A tryptophan on a helix of acylphosphatase from Rhodobacterales was the most distinctive residue of the target site. Alanines, leucines and a proline formed a nonpolar patch beside it, bordered by charged residues and a strand. A 63-residue helical minibinder was mutated against this surface, and each mutant was compared with the best design so far, called the baseline. All structures and outcomes described here were computed predictions, not experimental measurements.

Target sequence: MTRAADPDPFRPAGAVPLLITGSLADDGFLDWIRHRAGVLDLQAEIRRLSPTAIRVTVAGPDPLIWAMEAACSLGPAGVLVEDIAREPRQ

Starting binder sequence: SREALYRRKLEELLHELENSPDFSPAMIRAFRDIAEELLRAMGKSEESIERALAAFDRKVAAR

Modelled complex:
């Protein structure tokens, strides 16, 4: 059994972690994020940190990562995104 | 504020368009669709959105 913090084996090297903050508790928001990443043909790993914070780690062409950031700022009905920032790599 | 966030993300998209050497048609379409959504979320009028998208299309065509 791997530890919960083990790297996802499907995440490519050079992935960019995005921290989304706001009022994000809506049940469908994670699926919404997966759909947007899929439309942009990005690889994405999504981890809810709390009702107010979600980390989305994305990999793909950098212009599409900027598009993903912008798309996530909108969010679906039921969430209120206050900020999205690229985090430093760990 | 949300308007400030949307304006910042729109500006970042436009900067990437102007400063990236290669944009596929799919990337351009994605940028255009998201830019329109951001403008609507900021409360822009239909006329203002049409003008902004026309300017976007002209910038893309000039590449």
């Amino acid at each position: 059994m791997t530890r919960a913090a083990d790297p996802d084996p499907f995440r490519p090297a050079g992935a960019v972690p995005l921290l989304i903050t706001g009022s994000l508790a809506d049940d469908g928001f994670l699926d919404w994020i997966r759909h947007r990443a899929g439309v942009l043909d990005l690889q994405a790993e999504i981890r809810r940190l709390s009702p107010t914070a979600i980390r989305v780690t994305v990999a793909g062409p950098d212009p599409l990562i900027w598009a993903m950031e912008a798309a996530c700022s909108l969010g679906p009905a039921g969430v209120l995104v206050e900020d999205i920032a690229r985090e430093p790599r760990q | 504020s949300r308007e400030a966030l949307y304006r910042r993300k729109l500006e970042e998209l436009l900067h990437e368009l102007e400063n990236s050497p290669d944009f596929s048609p799919a990337m351009i379409r994605a940028f255009r669709d998201i830019a329109e959504e951001l403008l609507r979320a900021m409360g822009k009028s239909e006329e203002s959105i049409e003008r902004a998208l026309a300017a976007f299309d002209r910038k893309v065509a000039a590449r």

The first mutation, Arg2Glu, reversed a charge at the start of binder helix 1, where the arginine lay against target Leu80. It made predicted binding much worse, and the mutant could not be placed reliably on the target. The shorter glutamate may have covered the leucine less well, and it brought negative charge toward an already acidic strand.

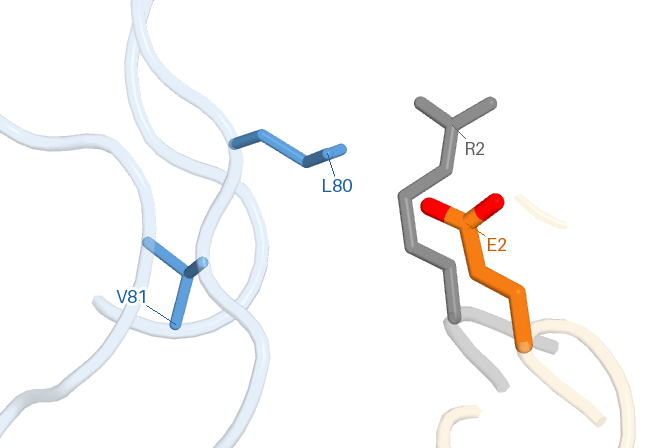
Arg2Glu laid onto the baseline pose near target Leu80 and Val81, with the old side chain gray, the new one orange and target residues blue. These views use one predicted model apiece and draw its polar contacts as dashes; the text follows the consensus of the predictions, so the two can differ.

Arg8Glu reversed a charge further along helix 1, where the arginine formed a salt bridge with target Asp83. For this mutant, predicted binding was far lower, with no dependable pose. The likely cause was the exchange of an attractive ion pair for two carboxylates that would repel each other.

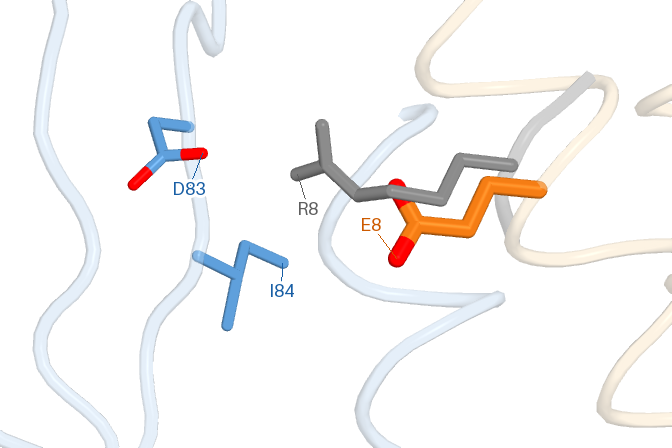
Arg8Glu with target Asp83 and Ile84.

Glu16Leu replaced a helix 1 glutamate that lay against target Trp66 and hydrogen-bonded to it, while sitting near the like charge of target Asp62. The mutation appeared to hurt modelled binding severely and left the binder's position uncertain. Leucine cannot accept a hydrogen bond from the indole ring, and that bond was probably worth more than any relief from charge repulsion.

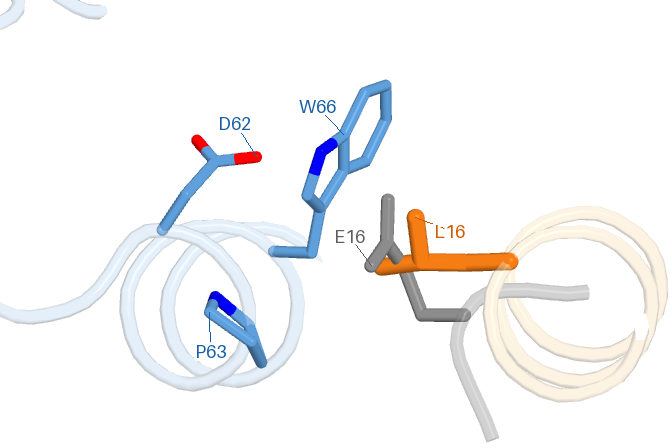
Glu16Leu with target Asp62, Pro63 and Trp66.

Arg2Trp put a large aromatic ring in place of the arginine that touched target Leu80. This mutant lost much of its predicted affinity, and no clear complex emerged. Since both an acidic and an aromatic replacement fared badly, the position seemed to depend on the positive charge or flexible reach of arginine.

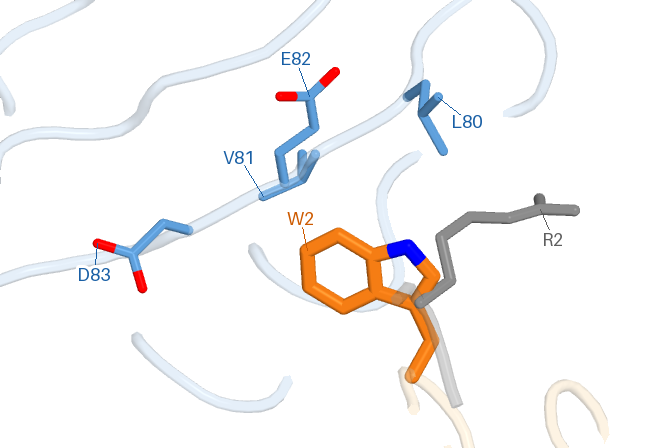
Arg2Trp with target Leu80, Val81, Glu82 and Asp83.

In binder helix 2, Glu37Gln neutralized a residue that paired with target Arg36 and rested on target Leu74. The change was predicted to make the binder bind far worse, and no trustworthy pose was found. Glutamine has nearly the size and shape of glutamate, which pointed to the negative charge as the important feature.

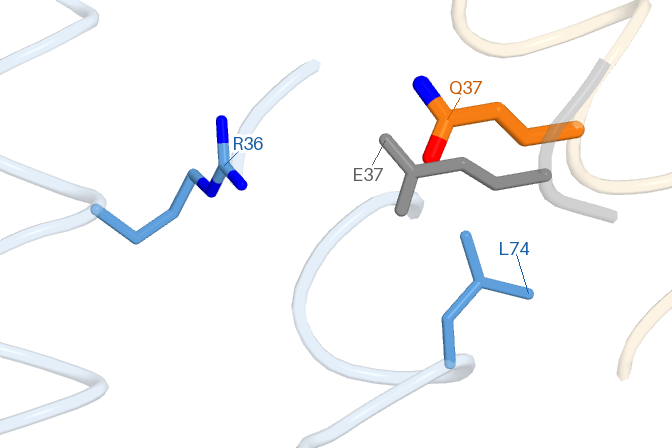
Glu37Gln with target Arg36 and Leu74.

Arg8Ala cut the salt-bridge partner of target Asp83 back to a methyl group. Computed binding was much lower, and the binding mode was unresolved. Alanine introduces no repulsion, so loss of the salt bridge was the simplest explanation for both mutants at this position.

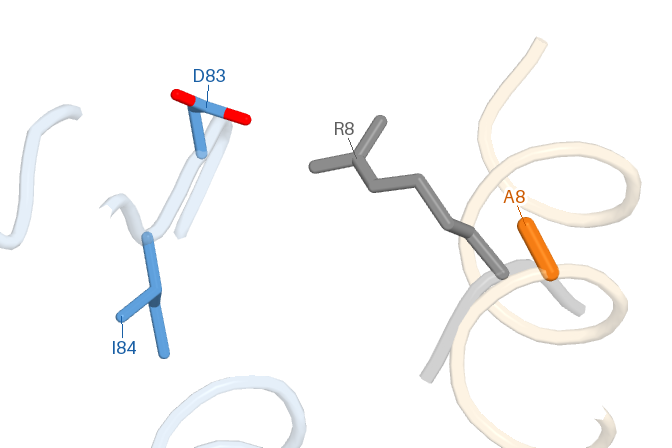
Arg8Ala laid onto the baseline pose near target Asp83 and Ile84.

Leu5Asn changed the helix 1 leucine nestled between target Ser73 and the strand residues Val81, Glu82 and Asp83. In the prediction it seemed very harmful to binding, leaving no settled pose. Asparagine is similar in size but polar, and burying its amide would probably have cost hydrogen bonds to water while giving up nonpolar packing.

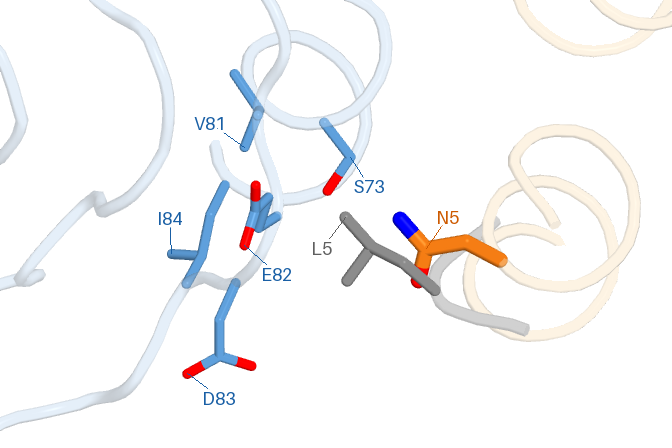
Leu5Asn with target Ser73 and the strand from Val81 to Ile84.

Ile34Trp enlarged the helix 2 residue that covered target Ala67, Ala70 and Ala71. The mutant suffered a large loss of predicted affinity and had no reliable placement. Alanines allow helices to approach closely, and an indole ring probably could not fit between them.

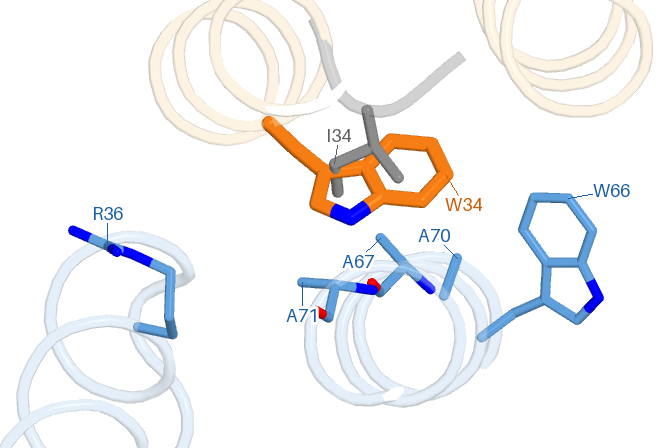
Ile34Trp with target Arg36, Trp66, Ala67, Ala70 and Ala71.

Tyr6His substituted a smaller ring for the helix 1 tyrosine that leaned on target Ser73 and Leu74. It made predicted binding much better, and this mutant became the baseline. His6 no longer packed against Leu74, but it stayed against Ser73 and formed a hydrogen bond to that residue's backbone. The imidazole probably placed a donor at a suitable distance from the backbone carbonyl, helping to anchor helix 1.

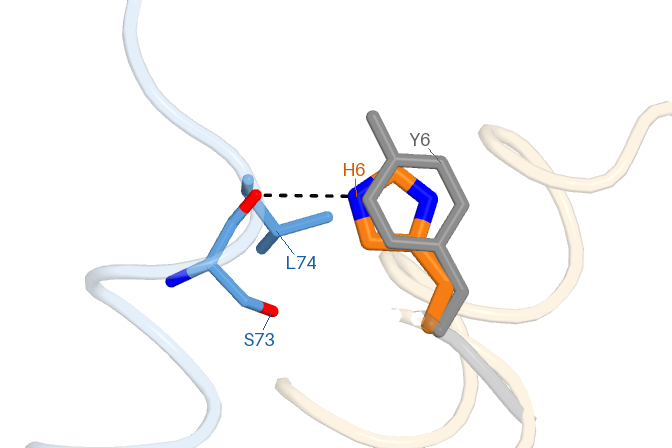
Tyr6His with target Ser73 and Leu74.

On the His6 baseline, Glu12Arg reversed the charge of a helix 1 residue that touched target Trp66 and lay near the similarly charged target Glu69. For this mutant, expected binding was far lower. Arg12 still touched Trp66 but formed no salt bridge with Glu69. Binder Arg8 lost its bridge to target Asp83, while binder Leu5 and Leu13 lost contact with target Glu82 and Ala70, respectively. A new arginine about one turn from Arg8 and Lys9 may have disturbed these positively charged binder neighbors.

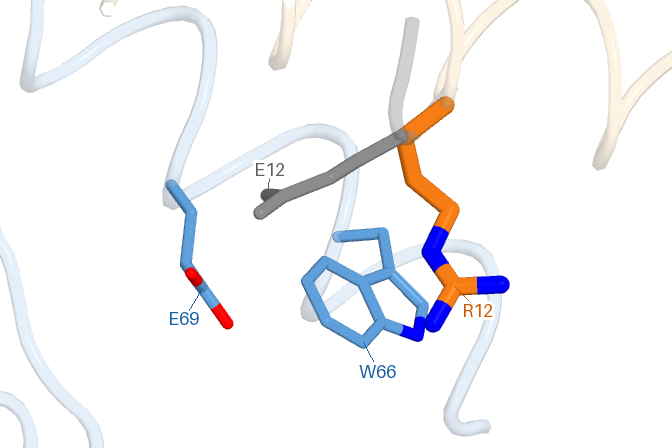
Glu12Arg with target Trp66 and Glu69.

Phe31Leu reduced the helix 2 side chain that rested on target Pro63 and Ala67. The mutation seemed roughly neutral for predicted binding and was not carried forward. Leu31 only grazed those two residues, and the same Leu5 and Leu13 contacts disappeared as with Glu12Arg. This packing was apparently dispensable, which made the broken Arg8 salt bridge a likelier cause of the preceding result.

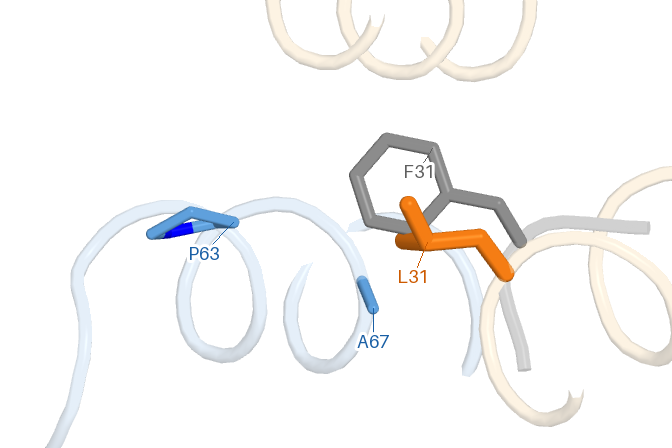
Phe31Leu with target Pro63 and Ala67.

Met27Phe replaced a helix 2 methionine that, in the baseline, stretched across target Pro61, Pro63 and Leu64. The mutant's predicted affinity fell sharply. Phe27 retained only the Leu64 contact, suggesting that a rigid ring could not follow the surface around the prolines as the flexible methionine had.

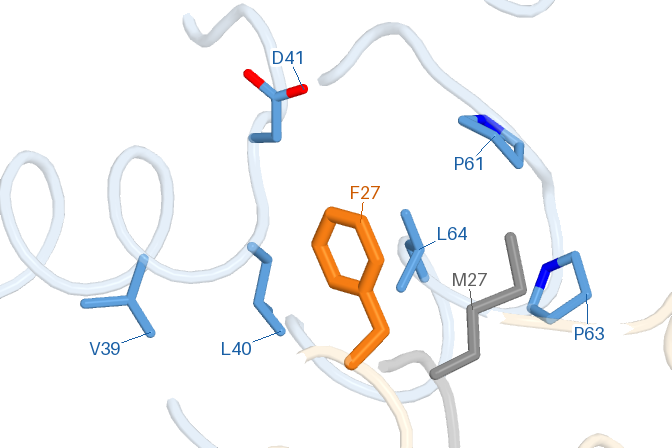
Met27Phe with target residues including Leu40, Pro61, Pro63 and Leu64.

Leu38Phe added bulk to a helix 2 residue in contact with target Leu74. It made the binder bind far worse in the prediction. Phe38 kept that contact and also reached target Ala70, but binder Leu13 lost Ala70, and binder Ile34 lost both Ala70 and Ala71. The ring probably acted as a wedge that lifted its neighbors off the target helix.

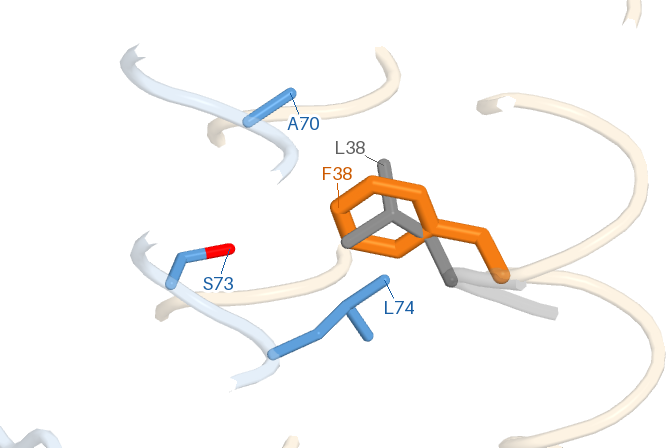
Leu38Phe with target Ala70, Ser73 and Leu74.

Glu37Leu placed a nonpolar side chain where glutamate bridged to target Arg36 and touched target Leu74. Modelled binding was much lower, and no convincing pose remained. Leucine might have suited Leu74, but like glutamine it could not form an ion pair with Arg36, strengthening the case for an acidic residue here.

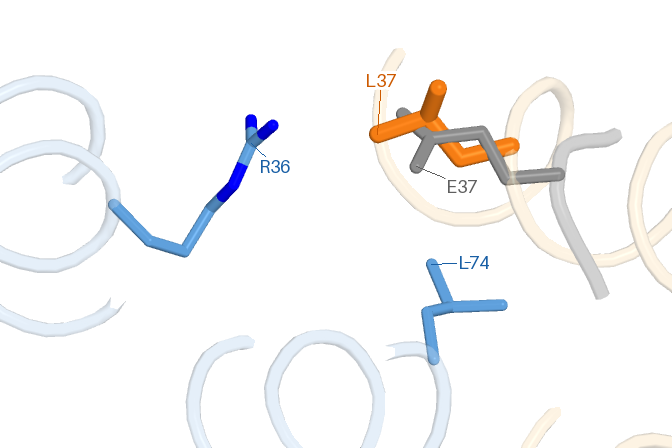
Glu37Leu with target Arg36 and Leu74.

Ile34Val removed one carbon from the side chain over target Ala67, Ala70 and Ala71. It appeared to help predicted binding, and Tyr6His/Ile34Val became the baseline. Val34 sat on Ala70 and Ala71, and neither it nor binder Leu13 still packed against Ala67, while binder His6 gained contact with target Leu74. Together with the tryptophan result, this suggested a tight space in which a smaller side chain let the binder settle more favorably.

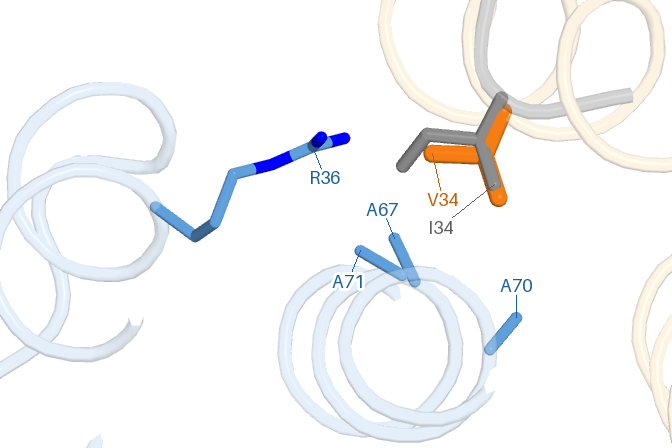
Ile34Val with target Arg36, Ala67, Ala70 and Ala71.

Lys9Tyr replaced a helix 1 lysine that lay along target Glu69, Ala70 and Ile84, forming a salt bridge to Glu69 and a hydrogen bond to the Ile84 backbone. The mutant lost a great deal of computed affinity. Tyr9 additionally touched target Trp66 and Ser73 and hydrogen-bonded to Glu69, but the salt bridge and backbone bond were gone. Binder Leu5 also lost target Asp83, and binder Glu12 was no longer close to Glu69. Broader packing apparently could not replace an ammonium group that engaged both the target's helix and its strand.

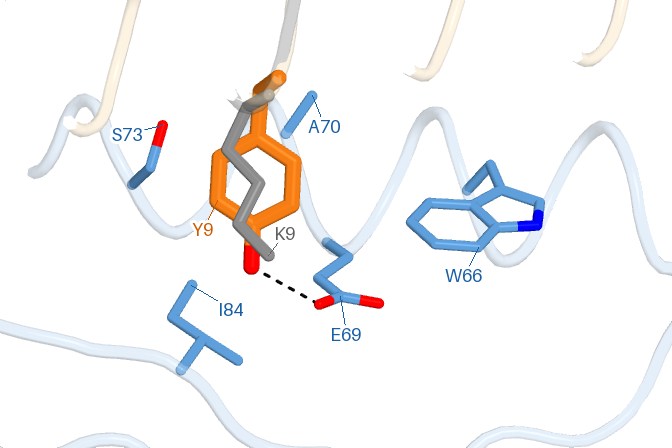
Lys9Tyr with target Trp66, Glu69, Ala70, Ser73 and Ile84.

Ala30Met lengthened a helix 2 residue that only brushed target Leu40, Leu64 and Ala67. It made predicted binding worse. Met30 packed against Leu40 and Leu64, and binder Leu13 regained target Ala67, so the contacts offered no clear explanation. The longer side chain may have shifted the fit obtained with Val34.

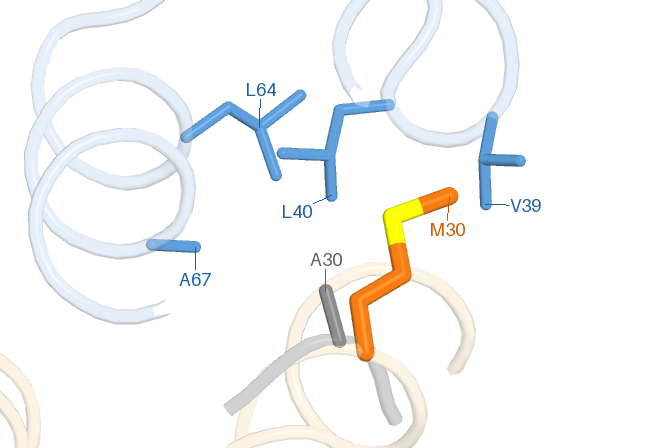
Ala30Met with target Val39, Leu40, Leu64 and Ala67.

Glu50Ala removed a charge from binder helix 3, at a position with no persistent target contact. For this mutant, predicted binding was lower. Ala50 likewise stayed clear of the target, although binder His6 lost its contact with target Leu74. Local contacts did not explain the result, which may have reflected an indirect effect on the binder's fold.

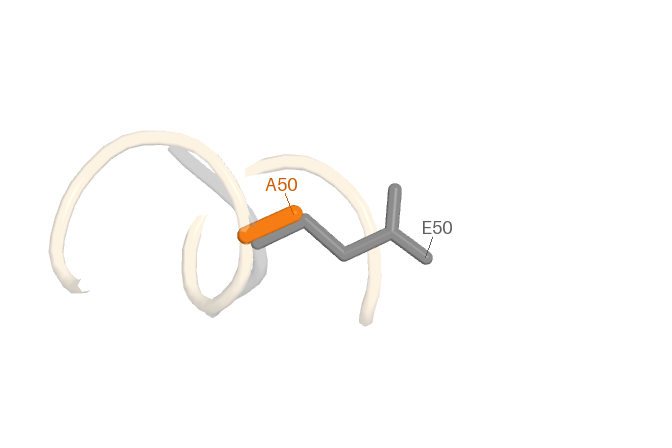
Glu50Ala, with no target residue close enough to be drawn.

The best design overall was Tyr6His/Ile34Val, which had a confidently modelled interface and was predicted to bind far better than the starting binder.

Final binder sequence: SREALHRRKLEELLHELENSPDFSPAMIRAFRDVAEELLRAMGKSEESIERALAAFDRKVAAR

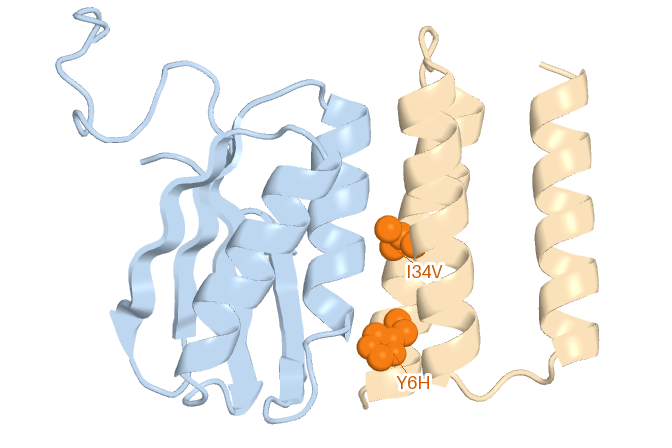
The whole final complex, with the target pale blue, the binder pale orange and the side chains of binder His6 and Val34 as orange spheres.

Against this target, the predictions favored a closely fitted nonpolar center surrounded by specific polar anchors. The binder's charged anchors were Arg8 facing target Asp83, Lys9 engaging target Glu69 and the Ile84 backbone, and Glu37 facing target Arg36. Hydrogen bonds from binder His6 to the target Ser73 backbone and from binder Glu16 to target Trp66 were also favored, as was keeping Arg2 against target Leu80 and Glu12 against Trp66.

For nonpolar packing, the predictions preferred aliphatic binder side chains of moderate size: Leu5 against the target strand, flexible Met27 over target Pro61, Pro63 and Leu64, compact Val34 over target Ala70 and Ala71, and Leu38 on target Leu74. Binder position 30 did better as alanine than as methionine, whereas position 31 accepted either phenylalanine or leucine. The predictions argued against aromatic bulk at binder positions 2, 9, 27, 34 and 38, against removing salt bridges, and against assuming that a nearby like charge or a residue outside the interface could be changed at no cost.